# Substitutions in a minibinder against a MarR regulator

The target is a MarR-family transcriptional regulator from Christensenella, possibly a single domain of it.

Target sequence: MTKEKCVYIHLRRAGRTLASYYDRMLAPSGITAAQYSLLCHLDQLGTASTSALAASMKLDRSTLVRNLKPLFGAGLVTDTAKKDARDRCLALTETGGRTLLYAEKLWKKAQCAVKDLIGEKKLKTLMKTLAKIETL

Starting binder, 79 residues: QFFTPAEQDEMVEFALDIGGVKDPGERAELQALFREAFRRVRSQDEEDAVINLVRQIFTGSSSLEAVKQKLREIIAANQ

Backbone model:
């Protein structure tokens, strides 16, 4: 039995810890970190088809559609497409914009906490290391 | 990690706004109860429970009276 630590397993565990932490910090806004990212991309685009939003987020369309469903249900996103349009015209609602602004404050708090925990120098090294892993 | 008192006030104000709670007396009562509940919590799990009650204001999963009662229970349990 090897005593060498598996890089993949440890990276996956750290990723799950961060995901849980960011979701906890965003909980007062009612959205997850993934939903926050989606609202950010939509806000930057102003209005977007499903295809344009998926491209912006580098997600496949089916994944995006699944992520959009609860946002429609919560009244954060609307579709203003005309009746016979081939694709959606997605935009933030007023409530979606207010939620995004508040979630951004929570996200910034989470970002600051992570930077303080790791330290700026080590964080820069970590990001370079992760980028190198992505060349595999 | 615990939110600061200012951050706690902000999340309650957000929830009251999104939840459509407009009556000043009801807003003041809810804010006072949340402040006291947050002051009494001592763990992340307890803080998460109070934050979940904040979210119930705008999700519609509980009446405002049910939220107030649960806050009073938290306050009483942590004296």
């Amino acid at each position: 039995m090897t005593k060498e630590k598996c890089v993949y397993i440890h990276l996956r565990r750290a990723g799950r810890t961060l995901a849980s932490y960011y979701d906890r910090m965003l909980a007062p806004s009612g959205i997850t970190a993934a939903q926050y990212s989606l609202l950010c991309h939509l806000d930057q685009l102003g209005t977007a088809s499903t295809s344009a939003l998926a491209a912006s987020m580098k997600l496949d369309r089916s994944t995006l559609v699944r992520n959009l469903k609860p946002l429609f249900g919560a009244g954060l996103v609307t579709d203003t497409a005309k009746k016979d349009a081939r694709d959606r015209c997605l935009a933030l609602t007023e409530t979606g914009g207010r939620t995004l602004l508040y979630a951004e404050k929570l996200w910034k708090k989470a970002q600051c906490a992570v930077k303080d925990l790791i330290g700026e120098k080590k964080l820069k090294t970590l990001m370079k290391t992760l980028a190198k892993i992505e060349t595999l | 990690q615990f939110f600061t008192p200012a951050e706690q006030d902000e999340m309650v104000e957000f929830a009251l706004d999104i939840g459509g709670v407009k009556d000043p007396g009801e807003r003041a009562e809810l804010q006072a109860l949340f402040r006291e509940a947050f002051r009494r919590v001592r763990s992340q799990d307890e803080e998460d429970a109070v934050i979940n009650l904040v979210r119930q204001i705008f999700t519609g999963s509980s009446s405002l009276e049910a939220v107030k009662q649960k806050l009073r229970e938290i306050i009483a349990a942590n004296q």

The mostly helical site spans two target stretches, Tyr21 to Gly30 and Thr95 to Lys109. All structures and binding changes here are computed, with none confirmed by measurement.

Each candidate is made from and compared with the parent, the best design so far. Substituted residues belong to the binder, and their contact partners to the target.

## Leucine in place of Phe2

Problem. Phe2, in the opening loop, grazes Lys109. With leucine, does the binder hold on differently?

Solution. Yes, its predicted hold weakens, so the parent stays. Leu2 rests against Arg24 and Met25, contacts that leave the loss unexplained.

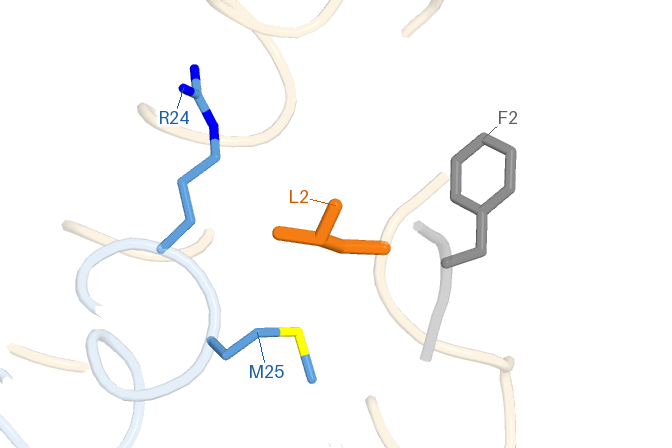
Leucine (orange) in place of Phe2 (gray), with target Arg24 and Met25 (blue). Only one of the repeated predictions is pictured each time, with dashes for its possible hydrogen bonds; the discussion ignores those that don't recur across predictions.

## Leucine in place of Phe58

Problem. Phe58, in helix 3, lies against Gly30. Does leucine improve affinity?

Solution. Yes, predicted affinity improves, and this becomes the parent. Leu58 keeps the contact, so a smaller hydrophobic group may fit this target loop better.

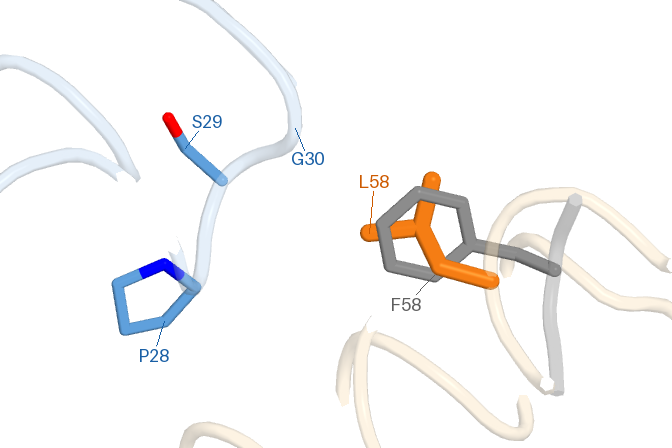
Leucine in place of Phe58, with target Pro28, Ser29 and Gly30.

## Alanine in place of Ser62

Problem. Loop residue Ser62 has no lasting target contact. What would you expect from alanine?

Solution. Expect roughly unchanged binding, and the parent stays. Ala62 also sits off the interface, which probably explains why.

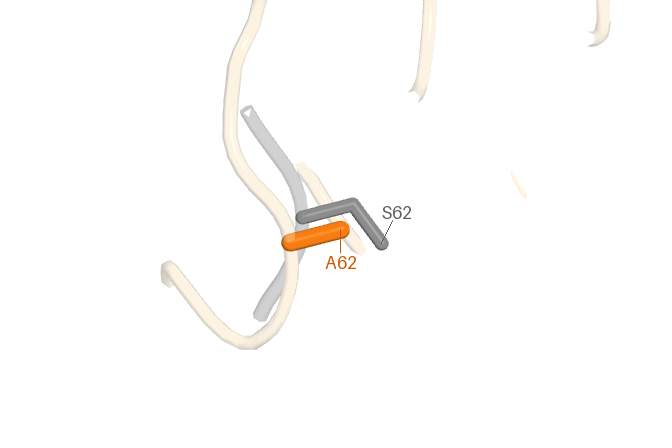
Alanine in place of Ser62, with no target residue nearby.

## Alanine in place of Met11, aspartate in place of Gln44, methionine in place of Glu47

Problem. Met11, in helix 1, touches Pro28. In helix 3, Gln44 touches Arg24 and Glu47 has no steady partner. What is the expected affinity change?

Solution. None to speak of is predicted, so the parent stands. Ala11 keeps Pro28 and its backbone hydrogen-bonds to Tyr102, Asp44 only grazes Arg24, and Met47 stays clear. Gains and losses may cancel.

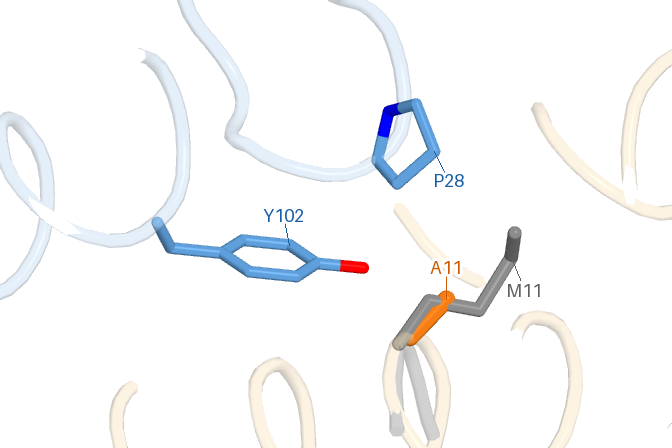
Alanine in place of Met11, with target Pro28 and Tyr102.

## Methionine in place of Phe3

Problem. Loop residue Phe3 nestles among Met25, Pro28, Leu106 and Lys109. Does methionine change the hold?

Solution. Yes, the predicted hold is far weaker, and no reliable binding position emerges. This largely hydrophobic patch may need a broad, rigid ring.

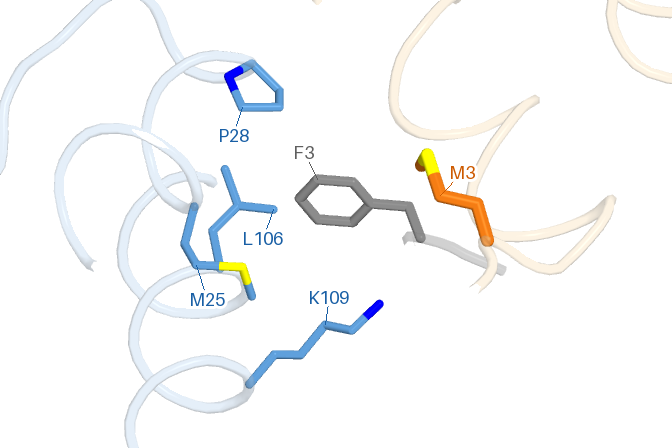
Methionine in place of Phe3, with target Met25, Pro28, Leu106 and Lys109.

## Isoleucine in place of Met11, tyrosine in place of Phe14, alanine in place of Arg55

Problem. In helix 1, Met11 touches Pro28 while Phe14 covers Ser29, Thr99 and Tyr102. Arg55, in helix 3, meets Ala27. Does affinity improve?

Solution. No, predicted affinity drops sharply. The binder shifts: Ile11 keeps Pro28, Tyr14 retains only Tyr102, and Ala55 skims Ala27 and Gly30. The added hydroxyl may fit poorly, but its effect is not isolated.

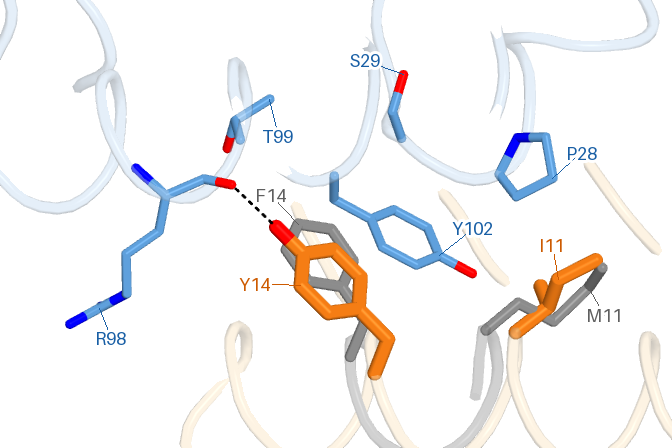
Tyrosine in place of Phe14 and isoleucine in place of Met11, with target Pro28, Ser29, Thr99 and Tyr102.

## Arginine in place of Gln1, tyrosine in place of Glu7, aspartate in place of Leu58

Problem. Terminal Gln1 brushes Arg24, Glu7 in helix 1 forms a salt bridge with Lys109, and Leu58 touches Gly30. What would you expect?

Solution. Expect much weaker binding, with no dependable placement. Losing the salt bridge or burying a charge at position 58 could contribute.

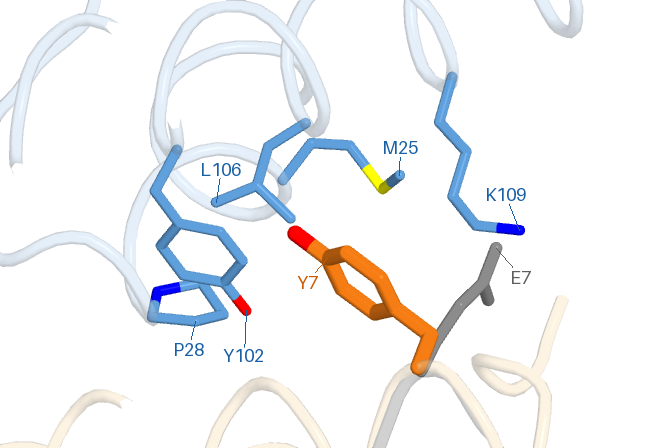
Tyrosine in place of Glu7, laid onto the parent's pose, with target Met25, Leu106 and Lys109.

## Phenylalanine in place of Ile18

Problem. Ile18, in helix 1, meets Thr95. How should affinity change?

Solution. A decrease is predicted. Phe18 keeps Thr95 and adds Leu76, so the contacts alone do not explain it.

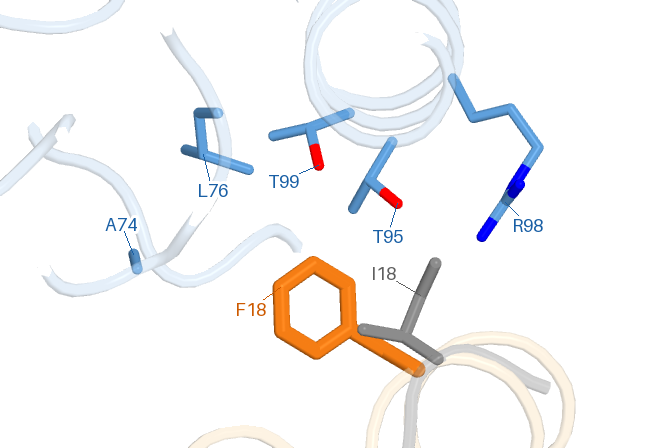
Phenylalanine in place of Ile18, with target Leu76 and Thr95.

## Isoleucine in place of Val54

Problem. Val54, in helix 3, lacks a steady target partner. Does isoleucine alter the hold?

Solution. Yes, the modelled hold is far weaker. Ile54 has no steady partner either, leaving the cause unclear.

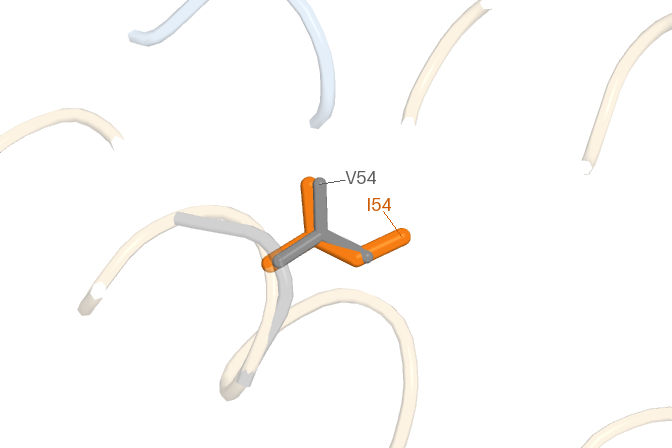
Isoleucine in place of Val54, with no target residue nearby.

## Tyrosine in place of Glu7, serine in place of Phe14

Problem. Glu7 pairs with Lys109, and Phe14 covers Ser29, Thr99 and Tyr102. Can you tell whether affinity improves?

Solution. Predicted affinity drops. In a shifted pose, Tyr7 contacts Met25, Leu106 and Lys109 and hydrogen-bonds to the Met25 backbone, while Ser14 keeps only Tyr102. The new contacts may partly offset the lost ring.

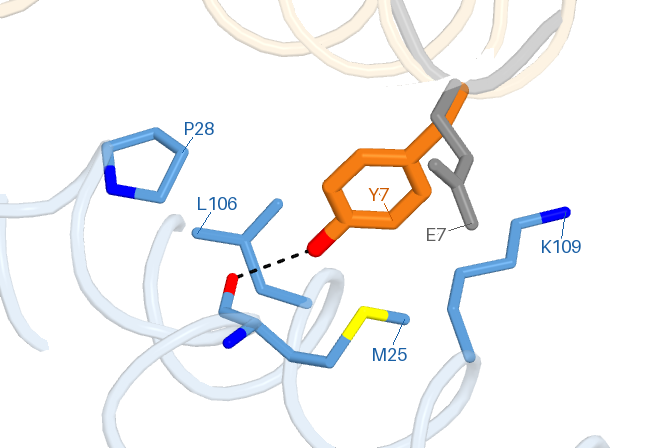
Tyrosine in place of Glu7, with the parent laid onto the new pose beside target Met25, Leu106 and Lys109.

## Aspartate in place of Phe14

Problem. Suppose only the ring against Ser29, Thr99 and Tyr102 is replaced. What would you expect?

Solution. Expect far weaker binding. The binder sits differently, with Asp14 against Tyr102 and Lys105. A small, charged group probably cannot replace the ring's nonpolar surface.

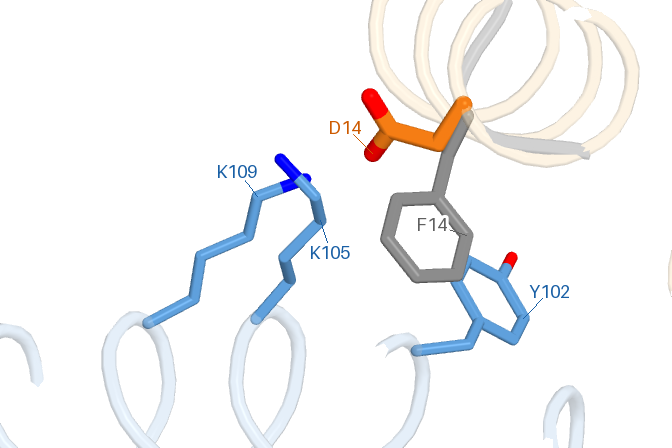
Aspartate in place of Phe14, with the parent laid onto the new pose beside target Tyr102 and Lys105.

## Leucine in place of both Glu7 and Gln44

Problem. Glu7 pairs with Lys109, and Gln44 leans on Arg24. What is the expected affinity change?

Solution. A large computed decrease. Leu7 touches Leu106 and Lys109, and Leu44 keeps Arg24. The missing salt bridge is a plausible cause, though neither substitution is tested alone.

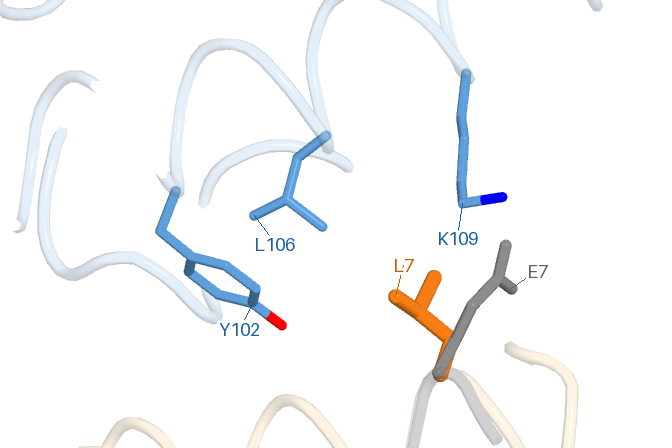
Leucine in place of Glu7, with target Tyr102, Leu106 and Lys109.

## Valine in place of Met11, tryptophan in place of Gln44, asparagine in place of Leu58

Problem. The old residues touch Pro28, Arg24 and Gly30, respectively. Does this candidate hold on differently?

Solution. Yes, it is predicted to hold far less well. Val11 adds Tyr102, Trp44 keeps Arg24, and Asn58 hydrogen-bonds to the backbone of Pro28 and Ser29. Binder Phe14, however, loses Ser29 and Thr99, which may outweigh those gains.

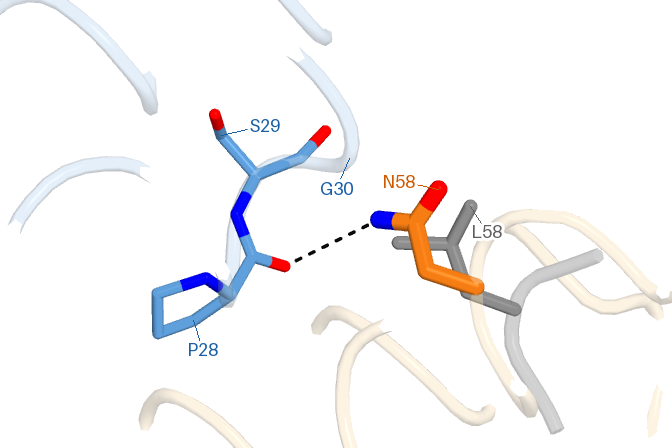
Asparagine in place of Leu58, with target Pro28, Ser29 and Gly30.

## Lysine in place of Phe14, glutamate in place of Asp17, isoleucine in place of Gln44

Problem. Phe14 covers Ser29, Thr99 and Tyr102, nearby Asp17 grazes Arg98, and Gln44 meets Arg24. Does affinity improve?

Solution. No, predicted affinity falls steeply. Lys14 keeps only Tyr102, while Glu17 and Ile44 merely brush Arg98 and Arg24, respectively. Losing the ring probably contributes.

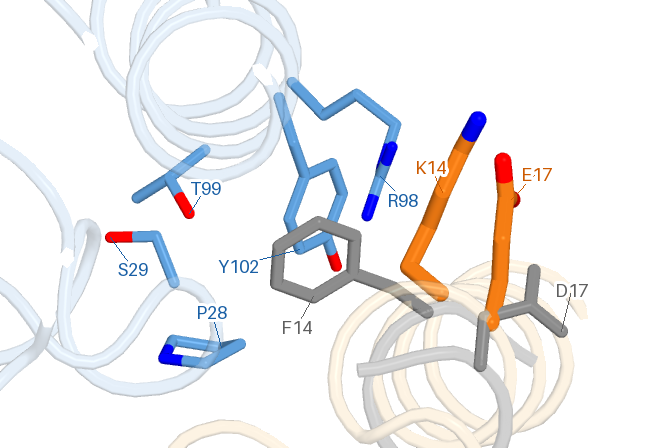
Lysine in place of Phe14 and glutamate in place of Asp17, with target Ser29, Arg98, Thr99 and Tyr102.

## Proline in place of Glu7, leucine in place of Ile18, phenylalanine in place of Leu58

Problem. The old residues contact Lys109, Thr95 and Gly30, respectively. What would you expect?

Solution. Expect about the same binding, so the parent remains. The binder shifts, and Pro7 touches Lys109 without a salt bridge. Leu18 reaches Leu101 and Tyr102, and Phe58 covers Ser29, Thr99 and Tyr102, perhaps compensating.

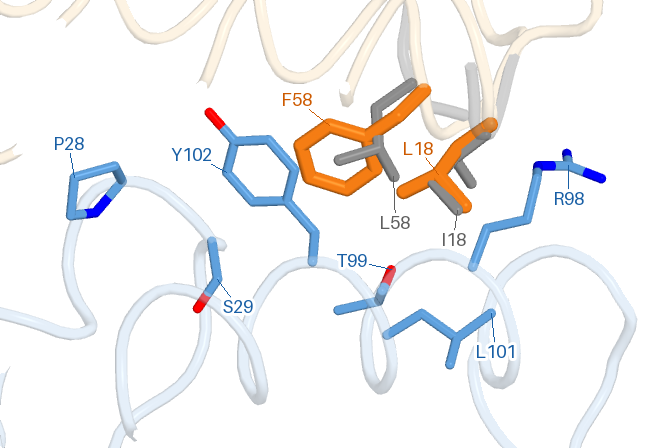
Phenylalanine in place of Leu58 and leucine in place of Ile18, with the parent laid onto the new pose beside target Ser29, Leu101 and Tyr102.

## Phenylalanine in place of Met11, leucine in place of Phe14, lysine in place of Asp48

Problem. Met11 touches Pro28, and Phe14 covers Ser29, Thr99 and Tyr102. Asp48, in helix 3, forms a salt bridge with Arg24. How should affinity change?

Solution. A large decrease is predicted. In a different pose, Phe11 meets Pro28 and Leu106, Leu14 meets Tyr102 and Lys105, and Lys48 disengages. Both the charge reversal and the lost Phe14 ring may hurt.

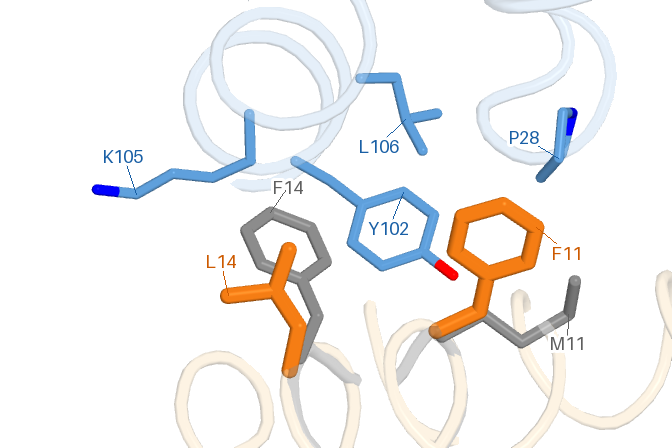
Leucine in place of Phe14 and phenylalanine in place of Met11, with the parent laid onto the new pose beside target Pro28 and Tyr102.

## Leucine in place of Phe2, glutamine in place of Val54

Problem. Phe2 grazes Lys109, and Val54 has no steady partner. Does the hold change?

Solution. Yes, the predicted hold improves, and both substitutions enter the parent. Leu2 meets Arg24 and Met25, while Gln54 touches Pro28 and hydrogen-bonds to its backbone. Since Leu2 alone fares worse, glutamine probably supplies the gain, at least in this pairing.

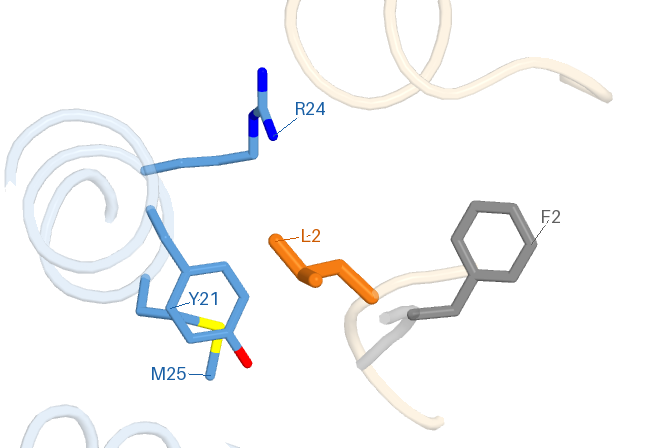
Leucine in place of Phe2, with target Tyr21, Arg24 and Met25.

## Tyrosine in place of Gln54, alanine in place of Leu58

Problem. Gln54 hydrogen-bonds to the Pro28 backbone, and Leu58 rests on Gly30. Does affinity improve?

Solution. No, predicted affinity drops greatly, and the binder's placement becomes uncertain. Tyrosine may be too bulky, alanine too small, or both.

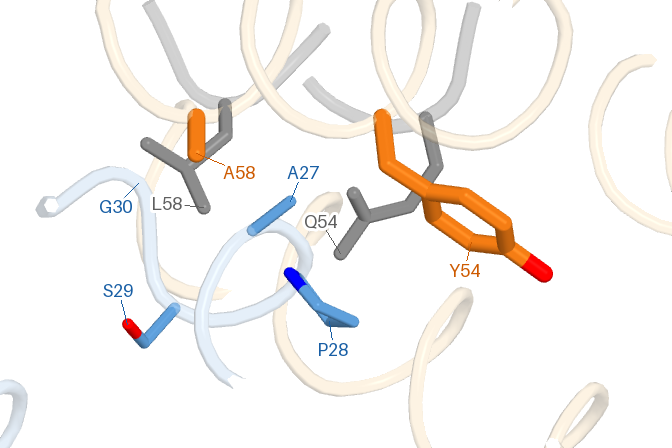
Tyrosine in place of Gln54 and alanine in place of Leu58, with target Ala27 to Gly30.

## Glutamate in place of Asn52, glutamine in place of Arg55, valine in place of Ile57

Problem. Of these helix 3 residues, only Arg55 steadily touches the target, at Ala27. What would you expect?

Solution. Expect stronger binding, and all three are kept. Gln55 retains Ala27 and hydrogen-bonds to its backbone, while Glu52 and Val57 stay off the interface. That bond may help, though no candidate isolates it.

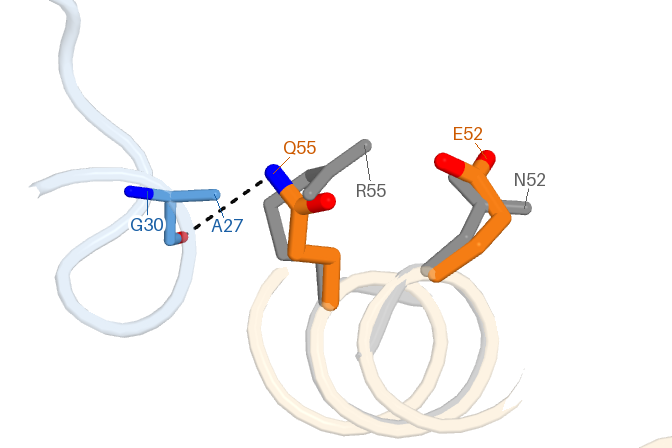
Glutamine in place of Arg55 and glutamate in place of Asn52, with target Ala27 and Gly30.

## What this target asks of a binder

This last candidate is the best overall and is predicted to bind far better than the start, through a confidently modelled interface. It carries Leu2, Glu52, Gln54, Gln55, Val57 and Leu58.

Final sequence: QLFTPAEQDEMVEFALDIGGVKDPGERAELQALFREAFRRVRSQDEEDAVIELQQQVLTGSSSLEAVKQKLREIIAANQ

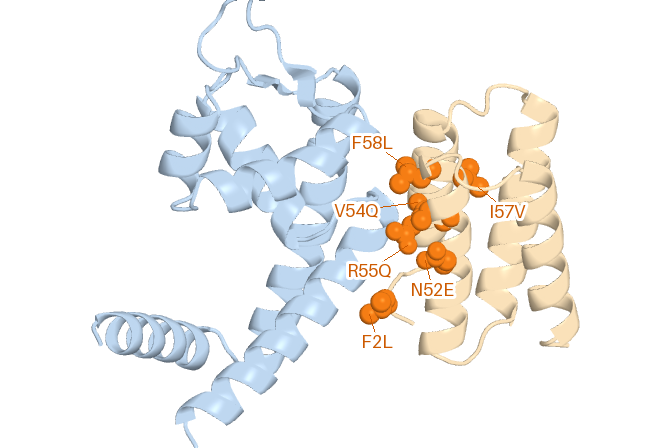
The final complex, with the target pale blue, the binder pale orange and the substituted side chains as orange spheres.

The predictions favor two phenylalanine anchors on the binder: Phe3 against target Met25, Pro28 and Lys109, and Phe14 against Ser29, Thr99 and Tyr102. Around them, the binder's acidic Glu7, Glu10 and Asp48 pair with target Lys109, Lys105 and Arg24, respectively. Along target Ala27 to Gly30, the favored design offers glutamines at 54 and 55, whose amides hydrogen-bond to the backbone, and leucine at 58.

The predictions argue against replacing either anchor, putting phenylalanine at 18 or putting isoleucine at 54. Less certainly, because those substitutions come in groups, they also discourage giving up salt bridges or making position 58 tiny or polar.